User: How can a small protein grip a site that combines an exposed strand edge, a hydrophobic patch and scattered charges? The target is bacterial RuvC, the crossover junction endodeoxyribonuclease, and the binder is a 67-residue minibinder.

Target sequence: MILGIDPGVRKLGYALIKPDNTIVDAGILLQDQKSPTREDQFTRIIQIYDFFEKLIKKHKIQTMCMEKLFFTKFNQNNAEFVYGLRGTLMMLFLKHNIKIKELTPIEVKKYITGTGKAEKHLVQKMVMKIFGLQEMPEYNDAADALAMAYIANKIK

Starting binder: SLRIMRFRNEDGWYVFELQDDSGREYTARVRIEGSDATVEFEGDRPRSSEADARAVELARNLVLASD

The two are predicted to dock like this:
Amino acid sequence: MILGIDPGVRKLGYALIKPDNTIVDAGILLQDQKSPTREDQFTRIIQIYDFFEKLIKKHKIQTMCMEKLFFTKFNQNNAEFVYGLRGTLMMLFLKHNIKIKELTPIEVKKYITGTGKAEKHLVQKMVMKIFGLQEMPEYNDAADALAMAYIANKIK
Amino acid sequence: SLRIMRFRNEDGWYVFELQDDSGREYTARVRIEGSDATVEFEGDRPRSSEADARAVELARNLVLASD
């Protein structure tokens, strides 16, 4: 199975698919707290780790794909959290002998639409069409994770 | 409107963790057998045929997408 992860500060998207693109488990892990403390961020990292460890134990995951993130100075607190989370997840999957693939936003756009200049909502629309979900906006929160799982399934 | 927090396939059941407009969270389990659909809810939920129908529609869409 192939897992896509779209890590964010308040919302982490994930999508687990079979090689035939059947969706096995997909959704978001949402942080409800408006102004999380550093201790809240540590707790959230543990909760996310425990979630994916359970997913790894339940399923045979061969590949995990995660989007590359760009750090900016004025987002230092959020960048520290997100990079810490990414490092934690990479260690978890590597320790379980799961292959890691990384994609830039430009690479995702190019693979899905044929151009790196595509607007994000077009990428989401095309991913939703690929999975047959284009008339079901309730799935939009998982669209970026589905995109990464789909691309990782098609590249070697 | 209804927000999907998580959807998964468990032993022939489509399981949706849902959030409504008031922020209430509940789980809907949907089994599709041809034209028939069975919906089961976990915990307290509003009695609403619309919520049941929507959960079936979401599950049928996933079944069709896997074909």

Expert: It has to satisfy backbone hydrogen bonds, cover nonpolar surface and complement the charges all at once. In the starting model, the binder's first strand pairs with the target strand running from Val24 to Ile28, while its helix lies against target Met136 and Tyr139. Every structure here is predicted, and every binding outcome is inferred from those predictions rather than measured.

User: What does R3V+L58V do?

Expert: The pair is predicted to be severely damaging. In the starting design, binder Arg3 forms a salt bridge with target Asp141, despite lying near target Lys11, and binder Leu58 rests against target Met136 and Tyr139. The mutant has no reliable bound arrangement. Losing the charge pair or shortening the helix side chain could each contribute. The starting design remains the current lead.

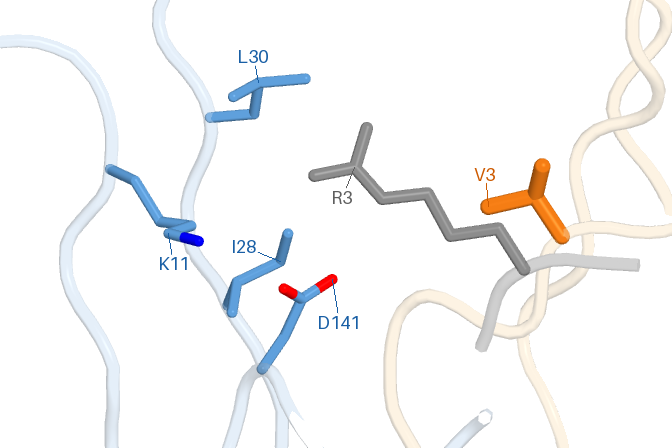
R3V overlaid on the earlier pose, with the old side chain gray, the new one orange, and target Lys11, Ile28, Leu30 and Asp141 blue. These views use one predicted model apiece and draw its polar contacts as dashes; a bond that most other predictions lack is treated as absent in the text.

User: How about I4L+A65K?

Expert: This design is predicted to bind better and becomes the current lead. Binder Leu4 touches target Glu138 and Tyr139 as isoleucine does, and Lys65 keeps alanine's contact with target Gly132. Binder Arg6 trades its bonds to target Tyr14 and Asp25 for packing and a hydrogen bond to the target Ile28 backbone. These contacts do not clearly explain the gain.

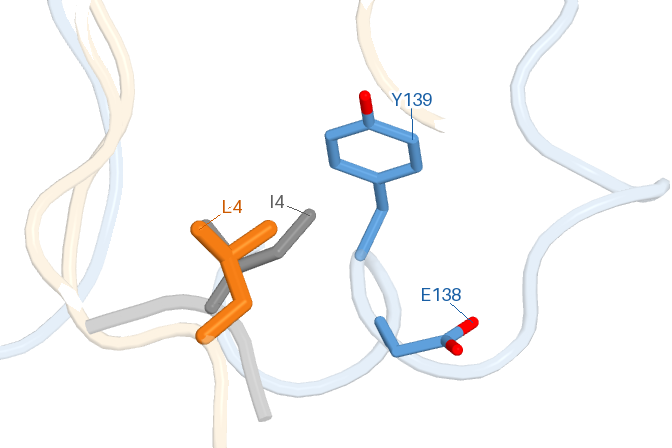
I4L beside target Glu138 and Tyr139.

User: And L4H+R6L on that background?

Expert: Predicted affinity falls sharply, and the binder cannot be placed with confidence. Histidine puts a more polar ring where binder Leu4 meets target Glu138 and Tyr139. Leucine at binder position 6 might suit target Phe51, but it lacks arginine's reach and hydrogen-bonding groups. Either change may be responsible.

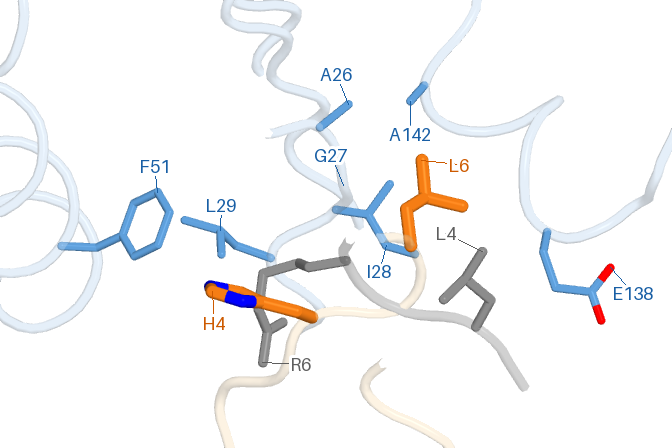
L4H+R6L with target Gly27, Ile28, Phe51 and Glu138.

User: What happens with R8Y+R45P+N61R?

Expert: The combination is computed to be favorable, and all three mutations carry forward. On the binder helix, Arg61 keeps asparagine's contact with target Met136 and adds hydrogen bonds to the backbone of target Gly132 and Gln134. Arginine's long, donor-rich side chain is well suited to exposed loop carbonyls. Binder Tyr8 still touches target Asp25 but removes a positive charge near target Lys58, plausibly easing repulsion. Position 45, in a binder loop, makes no lasting target contact before or after. No single mutation can take the credit.

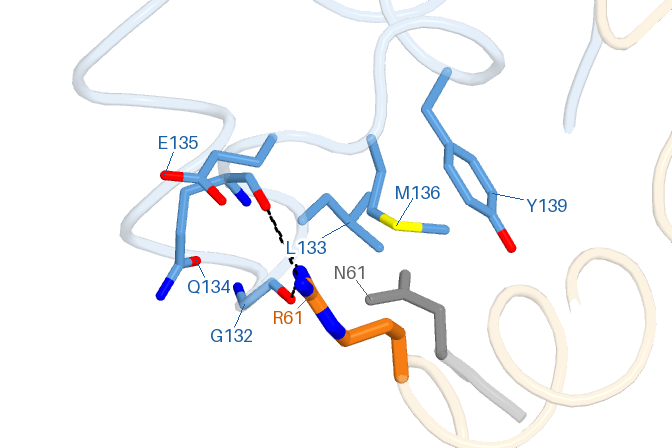
N61R beside target Gly132, Gln134 and Met136.

User: How does R3V+F7I+R54Y fare?

Expert: It is predicted to bind far worse. In the current lead, binder Arg3 and Arg54 form salt bridges with target Asp141 and Glu138, respectively, while binder Phe7 sits against target Ile23 and Val24. The mutations remove both charges and that ring, and no dependable complex emerges to show which loss matters most.

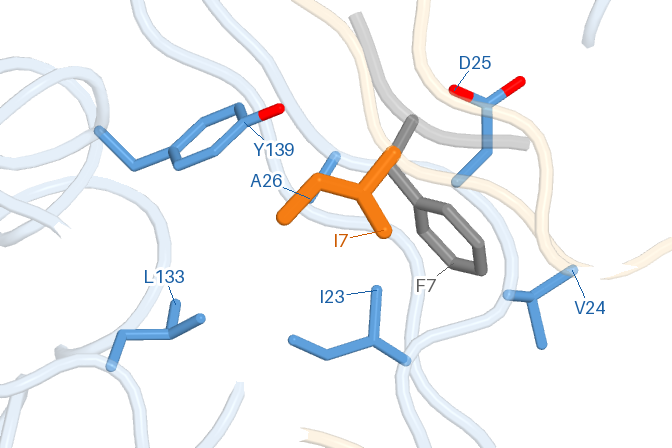
F7I among target Ile23, Val24, Ala26 and Tyr139.

User: What about N9Q+R61G?

Expert: These mutations are predicted to impair binding greatly. Binder Gln9 gains a hydrogen bond to the target Ile23 backbone, where asparagine only grazes the surface. Binder Gly61 makes a backbone hydrogen bond with target Gln134 but gives up arginine's contacts with target Gly132 and Met136. That loss, together with glycine's tendency to destabilize helices, may outweigh the new bond.

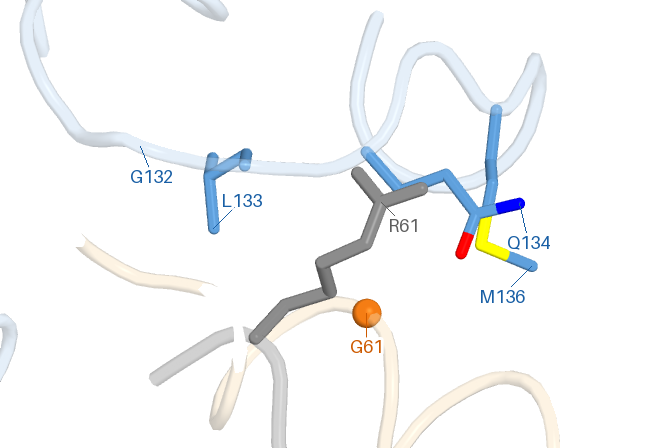
R61G with target Gly132, Leu133, Gln134 and Met136.

User: And R6E+F7L?

Expert: The pair is computed to be highly unfavorable, with no trustworthy placement on the target. In the current lead, binder Arg6 hydrogen-bonds to target Tyr14, pairs with Asp25 and lies against Phe51. Glutamate would bring a negative charge toward that aspartate, a plausible source of repulsion. The simultaneous loss of the binder's Phe7 ring may also matter.

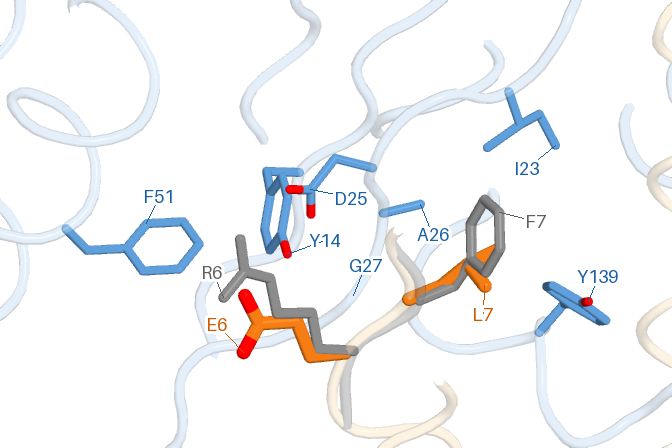
R6E+F7L overlaid on the earlier pose, with target Tyr14, Ile23, Asp25 and Phe51.

User: What is the outcome of L4I+F7I+E57R?

Expert: Predicted affinity falls steeply, and the binder shifts on the target. Binder Ile4 loses leucine's backbone hydrogen bond with target Glu138. Binder Ile7 stays paired with target Ala26, but its packing moves from target Ile23 and Val24 to Leu133 and Tyr139. Binder position 57 exchanges contact with target Met136 for a salt bridge to Glu135. The new charge pair apparently cannot compensate for the rearrangement, which also separates binder Arg6 from target Phe51.

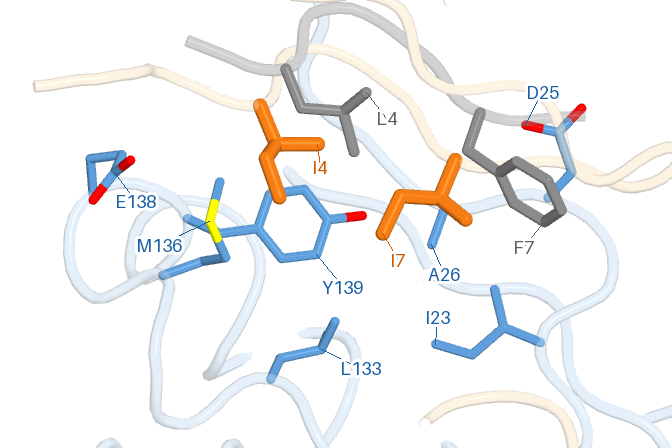
L4I+F7I with target Ala26, Leu133, Met136, Glu138 and Tyr139.

User: What does R6V+K65E give?

Expert: It is predicted to be very damaging, and no bound orientation is convincing. Valine cannot reproduce the bonds from binder Arg6 to target Tyr14 and Asp25. Binder Lys65 has no persistent target contact in the current lead, so position 6 is the likelier cause, although the charge reversal at 65 could contribute.

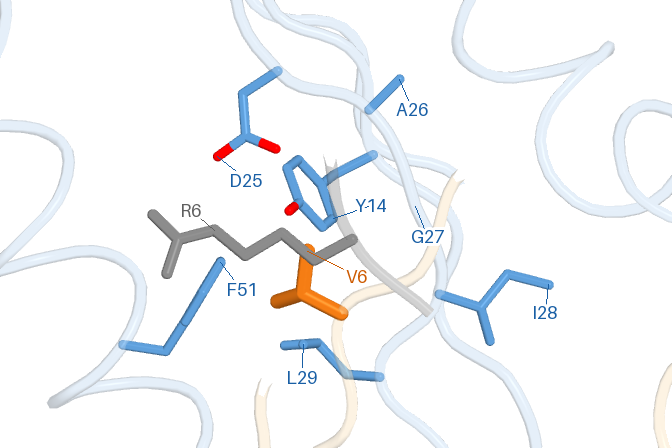
R6V near target Tyr14, Asp25 and Phe51.

User: How about L58D+L62G?

Expert: This design is predicted to bind much worse. Both binder leucines cover target Tyr139 from the helix, with Leu58 also reaching target Met136 and Leu62 reaching target Ile23. The mutant has no reliable docking position. Aspartate would put a charge into this nonpolar patch near target Glu138, while glycine would leave part of the patch uncovered.

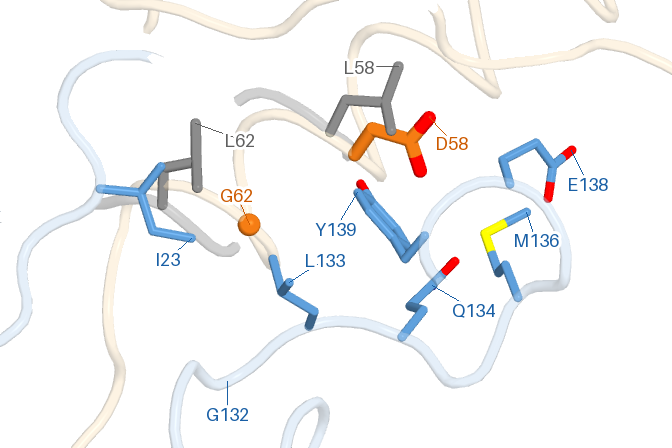
L58D+L62G with target Ile23, Met136, Glu138 and Tyr139.

User: And L4H+F7M+R61L?

Expert: The set is predicted to impair binding. The binder moves, and position 4 leaves target Glu138 and Tyr139 for Leu29. Flexible binder Met7 keeps the backbone pairing with target Ala26 and reaches target Ile23, Leu133, Met136 and Tyr139. Binder Leu61, however, merely brushes target Gly132 and lacks arginine's hydrogen bonds to the loop. Broader contact at one position need not mean a better interface.

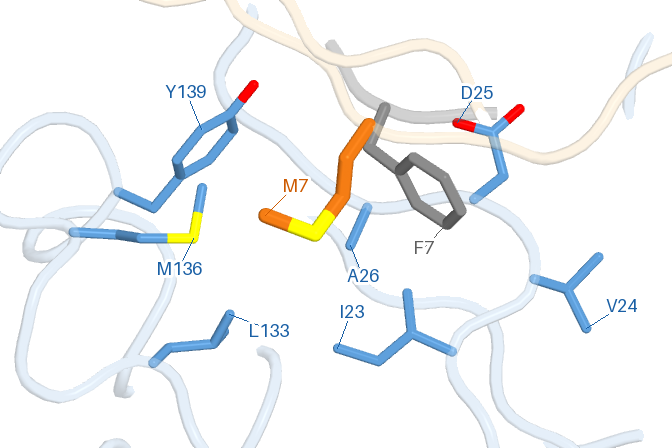
F7M among target Ile23, Ala26, Leu133, Met136 and Tyr139.

User: What about F7I+E57R?

Expert: The result is computed to be strongly unfavorable. The mutations replace binder Phe7, beside target Ile23 and Val24, and binder Glu57, beside target Met136, and no well-defined complex results. Isoleucine branches close to the backbone and may fill the ring's space poorly. That fits every design containing F7I so far, though none changes it alone.

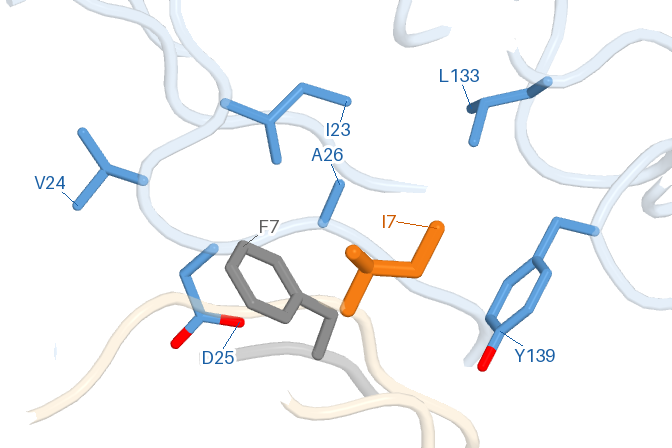
F7I beside target Ile23, Val24, Leu133 and Tyr139.

User: How does N9S+K65A compare?

Expert: It is predicted to improve binding and becomes the current lead. Binder Ser9 makes a backbone hydrogen bond with target Val24, where asparagine in the previous lead makes only glancing contact. The smaller side chain may let the strands settle together. Binder Ala65, the starting residue, regains contact with target Gly132. Binder Phe7 and Phe16 also gain packing against target Tyr139, although binder Leu4 loses its backbone bond to target Glu138. Either mutation could drive the gain.

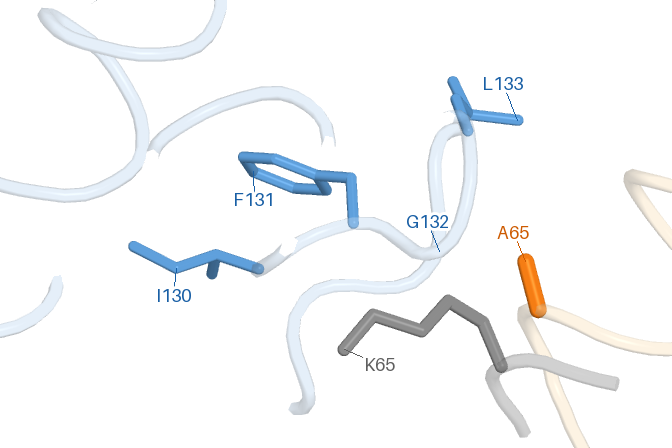
K65A near target Phe131, Gly132 and Leu133.

User: What happens with L4I+Y8S+E57F?

Expert: Predicted affinity falls a long way. Yet each position keeps its partners: binder 4 touches target Glu138 and Tyr139, binder 8 touches target Asp25, and binder 57 touches target Met136. Elsewhere, binder Arg3 leaves target Leu30 and binder Arg61 leaves target Leu133, but the contacts do not explain so large a drop.

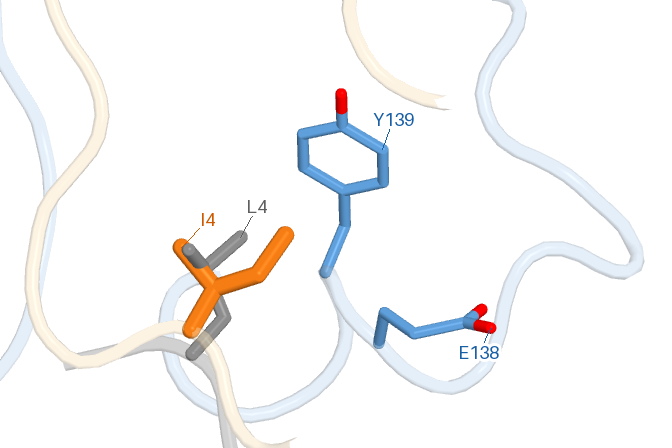
L4I beside target Glu138 and Tyr139.

User: And L58I+R61G?

Expert: Together they are predicted to be highly damaging. Binder Ile58 keeps a backbone hydrogen bond to target Tyr139 but no longer packs against it, and binder Phe16 and Leu62 also lose that tyrosine. Binder Gly61 bonds to the target Gln134 backbone but lacks arginine's packing against target Leu133 and Met136. This suggests that backbone bonds cannot replace side-chain coverage here.

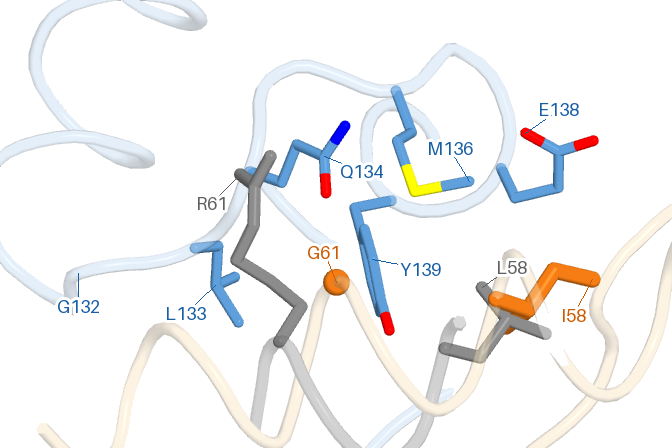
L58I+R61G with target Leu133, Gln134, Met136 and Tyr139.

User: What does R6N+F16M+A59F do?

Expert: This design is predicted to bind far worse and has no credible bound model. Asparagine cannot supply the salt bridge from binder Arg6 to target Asp25. Methionine replaces the Phe16 ring that meets target Tyr139 from the binder's second strand. Binder Ala59 only skims that tyrosine, so phenylalanine there might cause crowding. The three effects cannot be separated.

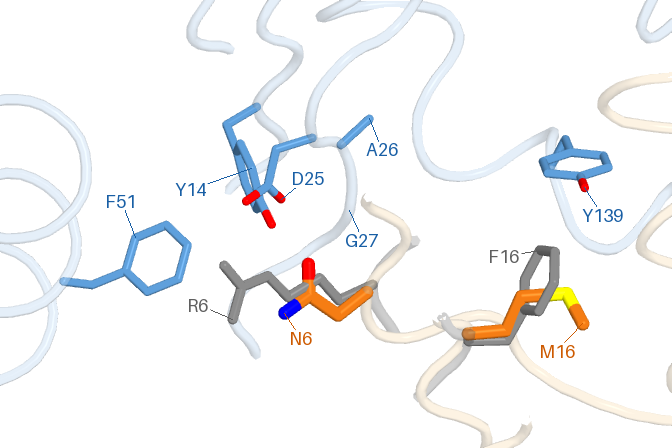
R6N+F16M overlaid on the earlier pose, with target Tyr14, Asp25, Phe51 and Tyr139.

User: Which design is best overall?

Expert: The best carries I4L+R8Y+N9S+R45P+N61R relative to the start, and it is predicted to bind far better, with a confidently modelled interface.

Its sequence: SLRLMRFYSEDGWYVFELQDDSGREYTARVRIEGSDATVEFEGDPPRSSEADARAVELARRLVLASD

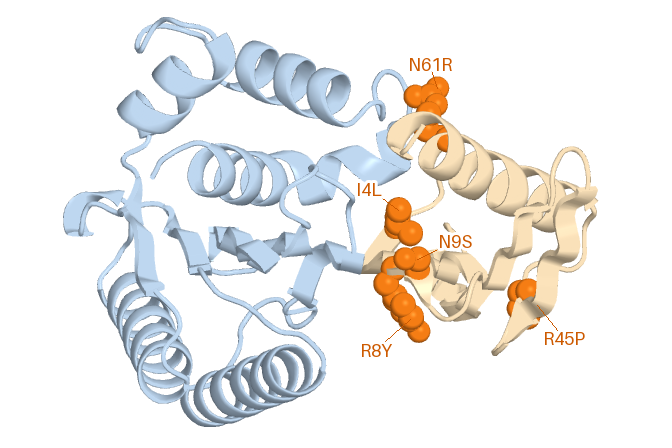
The whole final complex, with the target pale blue, the binder pale orange, and side chains that differ from the start as orange spheres.

User: So what does this target want from a binder?

Expert: The predictions favor a strand whose backbone pairs with target Ile28, Ala26 and Val24 through binder Met5, Phe7 and Ser9. Along it, they favor leucine at position 4, an aromatic ring at 7, and the uncharged Tyr8 and small Ser9. Complementary charges surround this pairing: binder Arg3, Arg6, Glu10 and Arg54 meet target Asp141, Asp25, Lys58 and Glu138, respectively.

They also favor enclosing target Tyr139 with hydrophobic side chains, here binder Leu4, Phe7, Phe16, Leu58 and Leu62. A long hydrogen-bond donor, binder Arg61, suits the target loop around Gln134.

Designs that replace binder Arg3, Arg6 or Phe7, put histidine at 4, swap Leu58 for a beta-branched or acidic residue, or place glycine on the helix's contact face are all predicted to bind worse. Because these mutations always come in combinations, they are patterns to avoid rather than established effects of single residues.